Designing a minibinder against an MmcQ-like protein

The starting design is an 84-residue minibinder that lays its first helix across an MmcQ-like protein from the Bacteroidota/Chlorobiota group.

Target sequence: MTLEDLRRFALSLPDTSEDMPFGPDILALRLHGKIFMLINLDVMPLRINLKCNPTRAVELRALYPQVTPGWHMNKKHWNSVTELELLPRGLVRSLICHSYNCVLSSLPMKERKSLYPVEESYTGGKSW

Starting binder sequence: MLSPRERQYILRLMISIGFRQMRDRFPEARSAEEFWERLRRSEAYRERFVRAFNEHFKDAGYRADLSAAGPDGELDLKVRKVRQ

Predicted complex (target, then binder):
């Protein structure tokens, strides 16, 4: 996935927005003001940070060397992902959806009432 | 290491997001497209943008220069890290 693919896919999810809160080299994707993805623009290969269920985060890190504890984030709940082309097809999109759903579940009930979890579309392996 | 296409994409993205984040400082531009055209056509407008950009990202340690060069006045944004 390219930067353009990542950005367009994330913005296709309901009620999302983007900004650059930490400098021009990091793109933040948000759901109702809460970050669900960071994209580092100044490194190749691209590095992204995604929120993840803690049990799943540990499992992903054990399965994929491209998945490591979150850089500058809570390491229990966040992964860093790089070398995206070396991951199974569709896994990156599934991880983006999982992060969106993690953030959705953390919203106050008033803000959640019109949103449903998105399908985590990776079916070639385990679904979380 | 970025391809020229990726560099251009990031340039347009930085300017578009910069406009949205600093919109109050550029009330006369009604869209990102109009903002882009004003930057392309006016050195004074580019200087305004660079001043706002440098103030906005001052604590992150970034500074920018913005020029318009070549036959079509193409924008070139150069961003450098000036501390840590």
């Amino acid at each position: 996935m390219t930067l353009e693919d990542l950005r367009r896919f994330a913005l296709s999810l309901p009620d999302t927005s983007e900004d650059m809160p930490f400098g021009p080299d990091i793109l933040a994707l948000r759901l109702h003001g809460k970050i669900f993805m960071l994209i580092n623009l100044d490194v190749m290969p691209l590095r992204i940070n995604l929120k993840c269920n803690p049990t799943r985060a540990v499992e992903l890190r054990a399965l994929y060397p491209q998945v490591t504890p979150g850089w500058h984030m809570n390491k229990k709940h966040w992964n860093s992902v790089t070398e995206l082309e070396l991951l199974p097809r569709g896994l990156v999109r599934s991880l983006i959806c999982h992060s969106y759903n993690c953030v959705l579940s953390s919203l106050p009930m008033k803000e959640r009432k019109s949103l449903y979890p998105v399908e985590e579309s990776y079916t070639g392996g385990k679904s979380w | 290491m970025l391809s020229p296409r990726e560099r251009q994409y990031i340039l347009r993205l930085m300017i578009s997001i910069g406009f949205r984040q600093m919109r109050d400082r550029f009330p006369e531009a009604r869209s990102a497209e109009e903002f882009w055209e004003r930057l392309r056509r006016s050195e004074a407008y580019r200087e305004r943008f660079v001043r706002a950009f440098n103030e906005h990202f001052k604590d992150a340690g970034y500074r920018a220069d913005l020029s318009a060069a070549g036959p079509d006045g193409e924008l070139d944004l150069k961003v450098r890290k000036v501390r840590q």

That helix runs past the target's helical Leu3, Glu4 and Arg7, then its strand residues Glu18 and Asp19. The binder's Phe53, Phe57 and Tyr62 gather around Pro24 in the target's Met20–Asp25 loop. All structures and binding effects here are computed, not measured. Each design is compared with the baseline, the best one so far.

1. Does the binder attach better after changing Leu13 to Tyr and Tyr62 to Glu? No, it is predicted to attach far less well, with no reliable pose. Leu13, in the first helix, rests against target Arg7, where a ring may not fit. Tyr62, in the first strand, hydrogen-bonds to target Asp25, which would probably repel glutamate. The baseline stands.

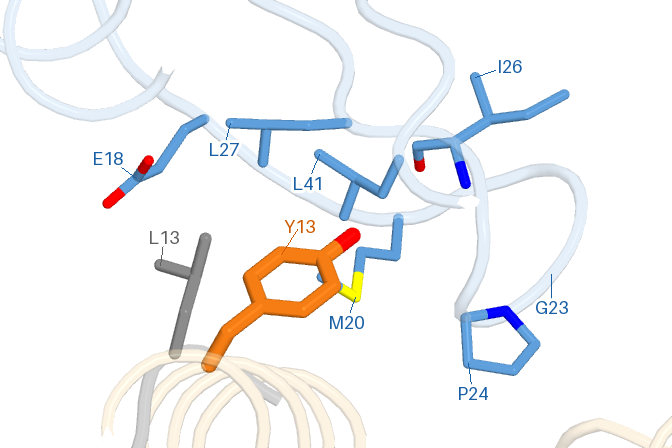
Leu13 to Tyr, laid onto the earlier pose near target Met20, Leu27 and Leu41, with the old side chain gray, the new one orange and target residues blue. These views use one predicted model apiece and draw its polar contacts as dashes; the text follows the consensus of the predictions, so the two can differ.

2. What is the net effect of Leu2 to Lys and Ala60 to Arg? A predicted gain, making this the baseline. In the opening loop, Lys2 keeps leucine's contact with target Met44 and adds hydrogen bonds to the backbone of Leu41 and Val43. In the third helix, Ala60 only grazed the target, whereas Arg60 lies against its Phe22 and bonds to its Pro21 backbone. Long, positive side chains suit exposed backbone carbonyls, so either change could help.

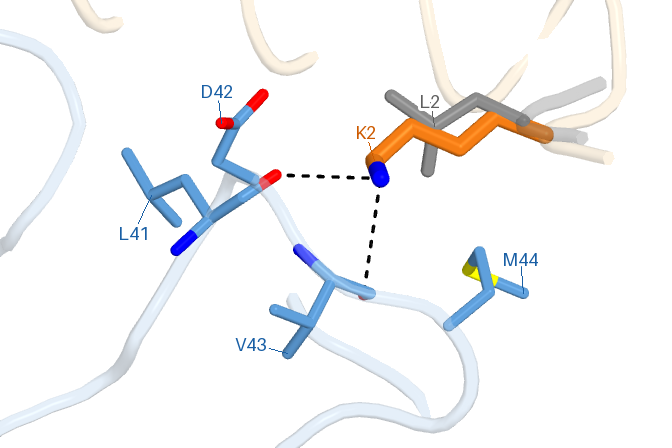
Leu2 to Lys beside target Leu41, Val43 and Met44.

3. Tighter or looser after Met14 to Arg and Ile17 to Val, both in the first helix? Much tighter in the prediction, and both changes are kept. Met14 lay against target Met20. Arg14 does too, but also meets Pro24, bonds to its backbone and forms a salt bridge with Asp25. The smaller Val17 still covers target Glu18 through Met20, while binder Leu13 now reaches target Leu27 and Leu41. The charge pair is a plausible cause, though valine may contribute.

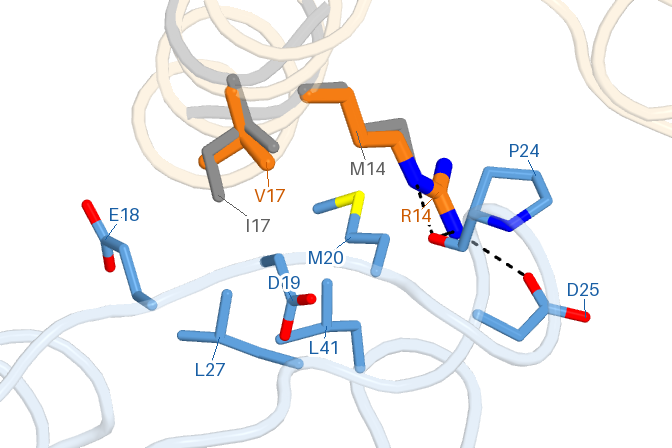
Met14 to Arg and Ile17 to Val, with target Glu18, Met20, Pro24 and Asp25.

4. Do Leu13 to Phe, Val17 to Leu and Tyr62 to His improve attachment? No, predicted binding is far weaker, so the baseline holds. No dependable pose emerges. Larger side chains at 13 and 17 may crowd the helix against the target, and histidine may miss tyrosine's bond to target Asp25.

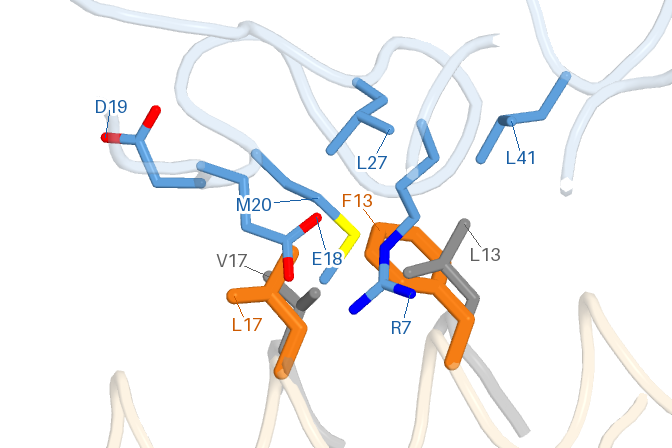
Leu13 to Phe and Val17 to Leu, near target Arg7, Met20, Leu27 and Leu41.

5. What do Arg5 to Gln and Glu6 to Thr do to binding overall? Essentially nothing in the model, and neither is kept. Early in the first helix, Arg5 only brushes target Glu4, and glutamine finds no lasting partner. Glu6 skims target Leu3 and Met44, threonine just Met44. Binder Lys2 loses its bond to target Val43 without evident cost. Positions 5 and 6 appear peripheral.

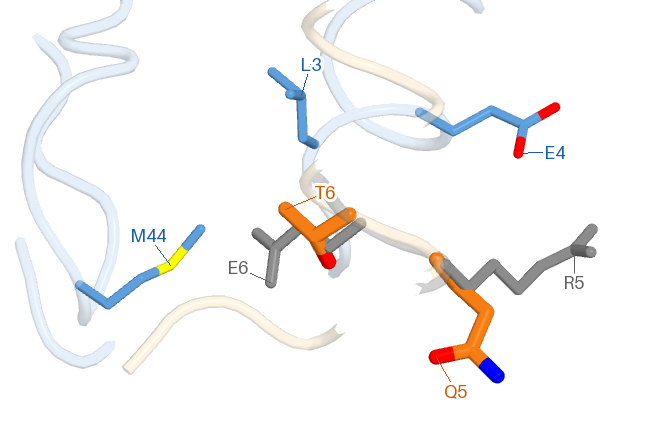
Arg5 to Gln and Glu6 to Thr, with target Leu3, Glu4 and Met44.

6. Is binding tighter or looser with Met1 to Leu and Lys2 to Phe? Neither, really, by prediction, so the baseline stays. Either residue at position 1 hardly reaches target Met44. Phe2 gives up lysine's backbone bond but spreads over target Leu41 through Met44 and Leu46, suggesting that broad packing can replace polar contact here.

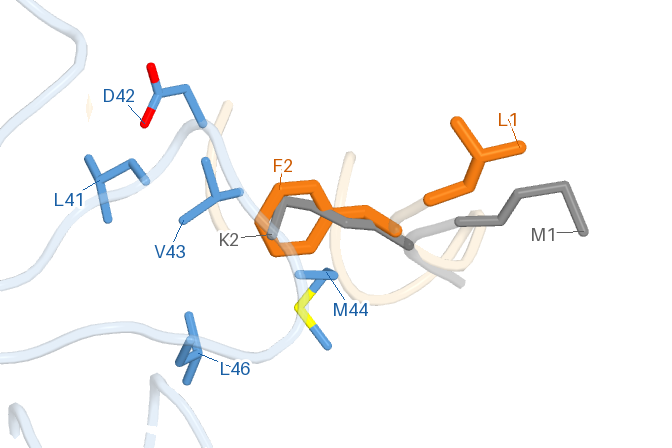
Met1 to Leu and Lys2 to Phe, beside target Leu41 through Met44 and Leu46.

7. Does the binder hold on better with Phe57 to Leu and Tyr62 to Phe? No, it is expected to hold less well, and both are dropped. Both positions keep target Pro24 but lose Gly23, and Phe62 lacks the hydroxyl that bonded to Asp25. Binder Phe53 also leaves Pro24. Although binder Leu13 gains target Met20, the aromatic grip on the loop seems to loosen.

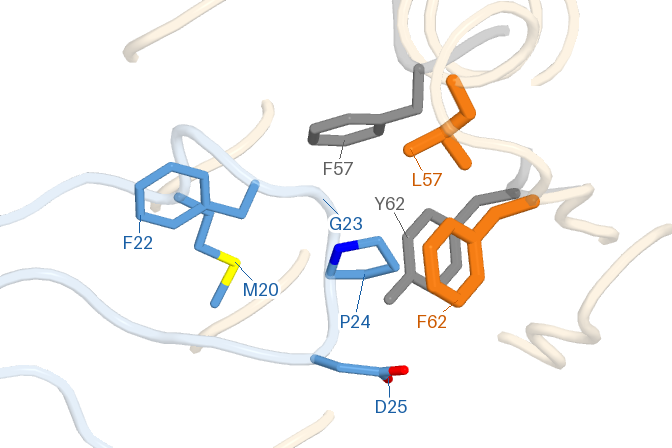
Phe57 to Leu and Tyr62 to Phe, around target Gly23, Pro24 and Asp25.

8. What is the net result of Tyr9 to Arg and Leu13 to Trp? A large predicted loss, leaving the baseline in place. Tyr9, in the first helix, covers target Leu3, Glu4 and Arg7 and hydrogen-bonds to the last. The variant has no trustworthy pose, but arginine could repel target Arg7, and tryptophan could overfill leucine's space.

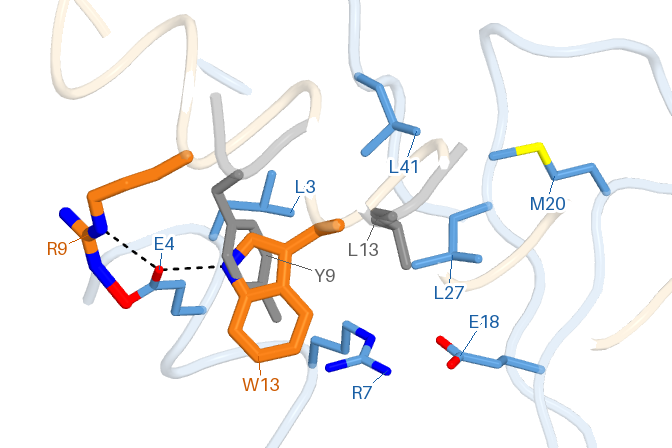
Tyr9 to Arg and Leu13 to Trp, near target Leu3, Glu4, Arg7 and Leu27.

9. Tighter or looser after Tyr9 to His, Phe53 to Ile and Tyr62 to Thr? Far looser, as computed, and the design is discarded. Large rings give way to smaller side chains at both the target's helix and its Pro24 loop. With no credible pose, lost packing is only a likely explanation.

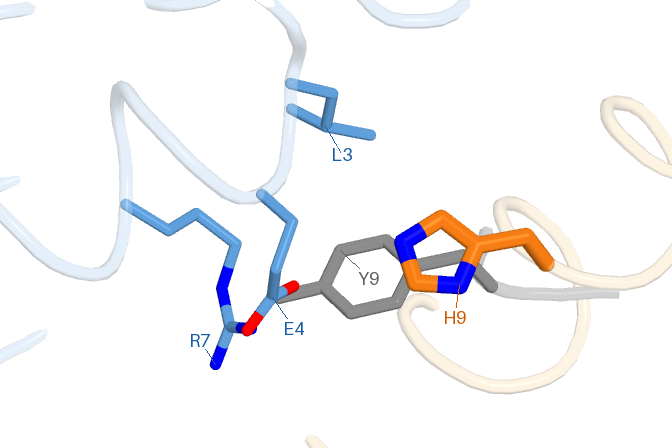
Tyr9 to His beside target Leu3, Glu4 and Arg7.

10. Is attachment better after Phe57 to Leu and Arg60 to Phe? No, it is predicted to be weaker, so the baseline remains. Phe60 covers target Pro21 through Gly23 but cannot make arginine's backbone bond, and binder Gln21 lets go of target Met20. As in design 7, Leu57 loses target Gly23 and binder Phe53 loses Pro24, hinting that the ring at 57 supports this cluster.

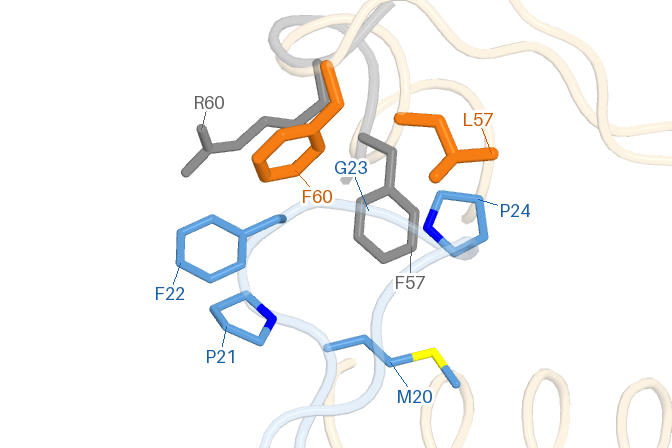
Phe57 to Leu and Arg60 to Phe, along target Met20 through Pro24.

11. Where do Leu13 to Arg and Arg14 to Tyr leave binding? At a large predicted loss, and neither is kept. The binder shifts: Arg13 leaves target Arg7 and Leu27 and bonds to the Leu41 and Val43 backbone, while Tyr14 bonds to target Asp42. These new bonds apparently cannot offset losing the salt bridge to target Asp25 and binder Tyr9's packing on target Leu3 and Glu4.

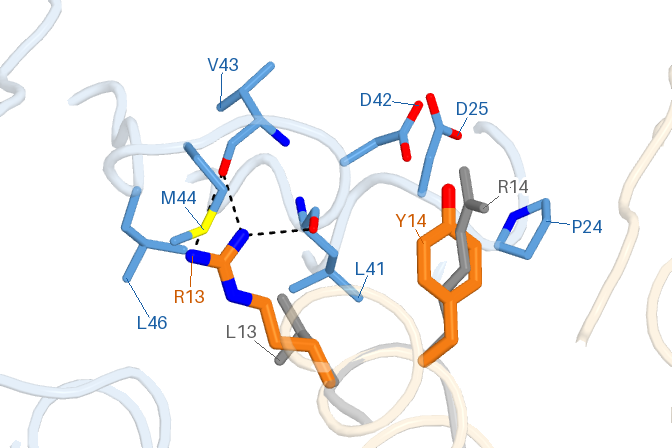
Leu13 to Arg and Arg14 to Tyr, with the old binder laid onto the new pose near target Asp25, Leu41 and Asp42.

12. Do Ser16 to Asp, Arg20 to Lys and Gln21 to Ile, all in the first helix, tighten or loosen binding? They tighten it in the model, giving a new baseline. Ser16 had no steady partner, while Asp16 just reaches the oppositely charged target Arg7. Lys20, like arginine, pairs with target Glu18 despite Arg7 nearby. Ile21 loses glutamine's backbone bond but keeps greasy contact with target Met20. Binder Leu13, Phe57 and Arg60 add packing on target Leu3, Met20 and Pro21, respectively. No single change can claim the gain.

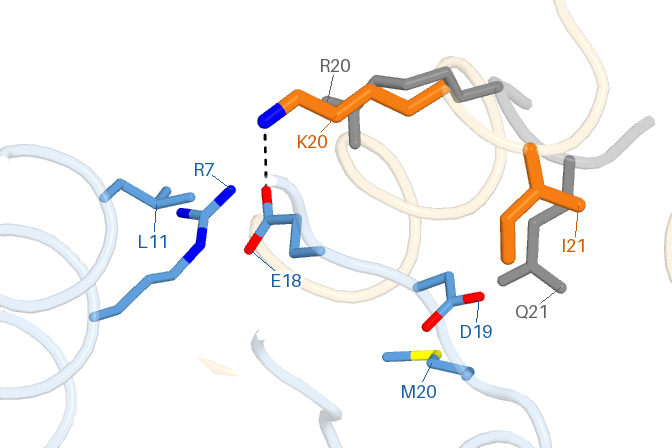
Arg20 to Lys and Gln21 to Ile, with target Arg7, Glu18 and Met20.

13. Does the binder attach better with Leu13 to His and Val79 to Ile? No, less well by prediction, so both are dropped. In the second strand, Ile79 meets target Pro24 as valine did. His13 leaves target Leu27 and hydrogen-bonds to Arg7, while binder Tyr9 loses its own bond to that arginine. The polar ring may be trading away nonpolar packing merely to compete with its neighbor.

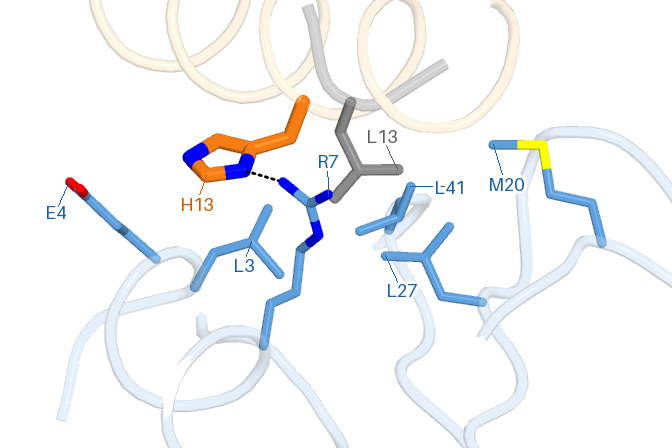
Leu13 to His, near target Leu3, Arg7 and Leu27.

14. What is the net effect of Arg14 to Lys and Val17 to Gly? A large computed loss, and the baseline holds. Lys14 pairs with target Asp42, abandoning Pro24 and Asp25, so positive charge alone may not suffice. Gly17 scarcely reaches target Met20, giving up valine's packing and perhaps destabilizing the helix. Binder Leu13 also loses target Leu3 and Leu27.

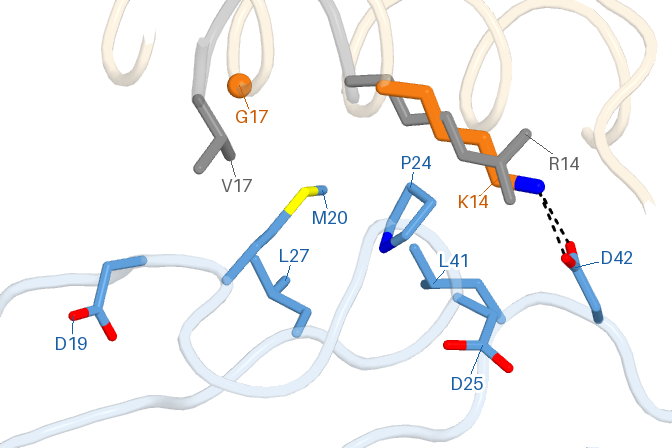
Arg14 to Lys and Val17 to Gly, with target Met20, Asp25 and Asp42.

15. Tighter or looser with Leu13 to Gln and Val17 to His? Much looser, the prediction says, and neither is carried forward. The binder finds no convincing pose. Both changes put polar groups where nonpolar side chains met the target, around its Leu3, Leu27 and Met20, and burying such groups is probably costly.

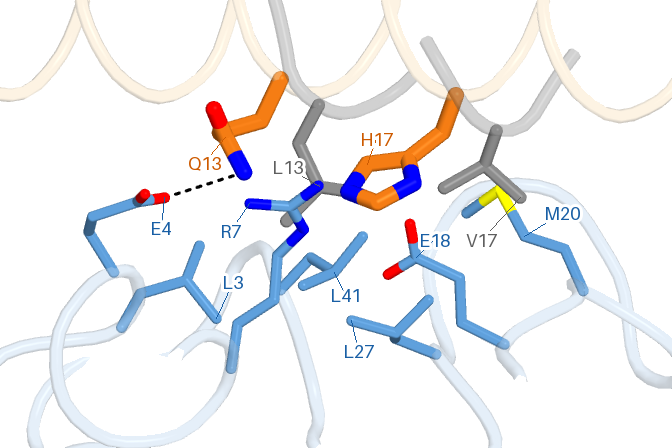
Leu13 to Gln and Val17 to His, near target Leu3, Met20 and Leu27.

16. Do Lys2 to His and Arg14 to Glu make the binder attach better? No, it is expected to attach far less well, and both are rejected. His2 keeps target Met44 but loses the backbone bonds. Glu14 only grazes target Met20 and Pro24, with no salt bridge. Reversing the charge near target Asp25 is the likelier culprit, though it is not tested alone.

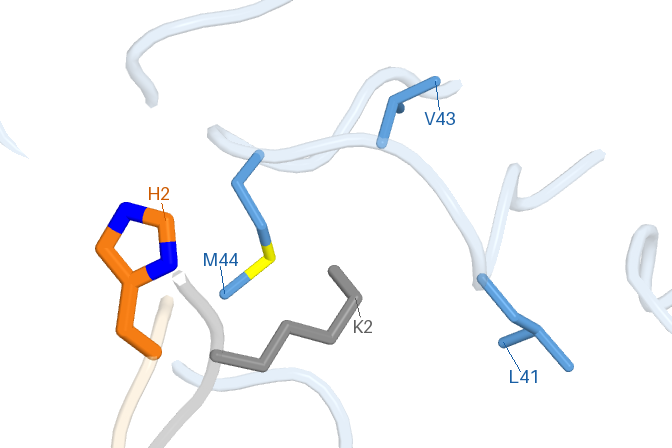
Lys2 to His beside target Leu41, Val43 and Met44.

The best overall is design 12, which also carries the changes from designs 2 and 3. It has a confidently modelled interface and is predicted to bind far better than the start.

Final binder sequence: MKSPRERQYILRLRIDVGFKIMRDRFPEARSAEEFWERLRRSEAYRERFVRAFNEHFKDRGYRADLSAAGPDGELDLKVRKVRQ

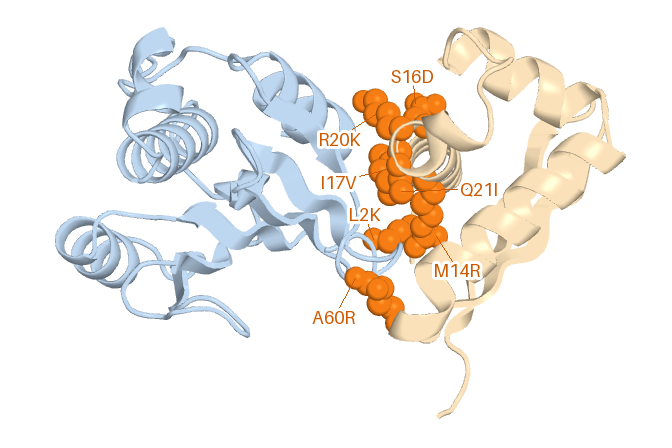
The final complex, with the target pale blue, the binder pale orange and side chains that differ from the start as orange spheres.

What does this target want? Since changes come in groups, each preference is an inference. The predictions favor a first helix with Tyr9 at target Arg7, and compact nonpolar Leu13 and Val17 against target Leu27 and Met20. They favor Arg14 reaching target Asp25, a positive residue at 20 for target Glu18, and Asp16 and Ile21 alongside. Around the target's Pro24 loop, they favor aromatic Phe53, Phe57 and Tyr62, with Arg60 bonding to the backbone. Binder position 2 accepts lysine or phenylalanine, while 1, 5 and 6 seem to matter little. They disfavor bulky or polar replacements at 13 and 17, glycine at 17, replacing Arg14, and giving up the tyrosines at 9 and 62 or the rings around target Pro24.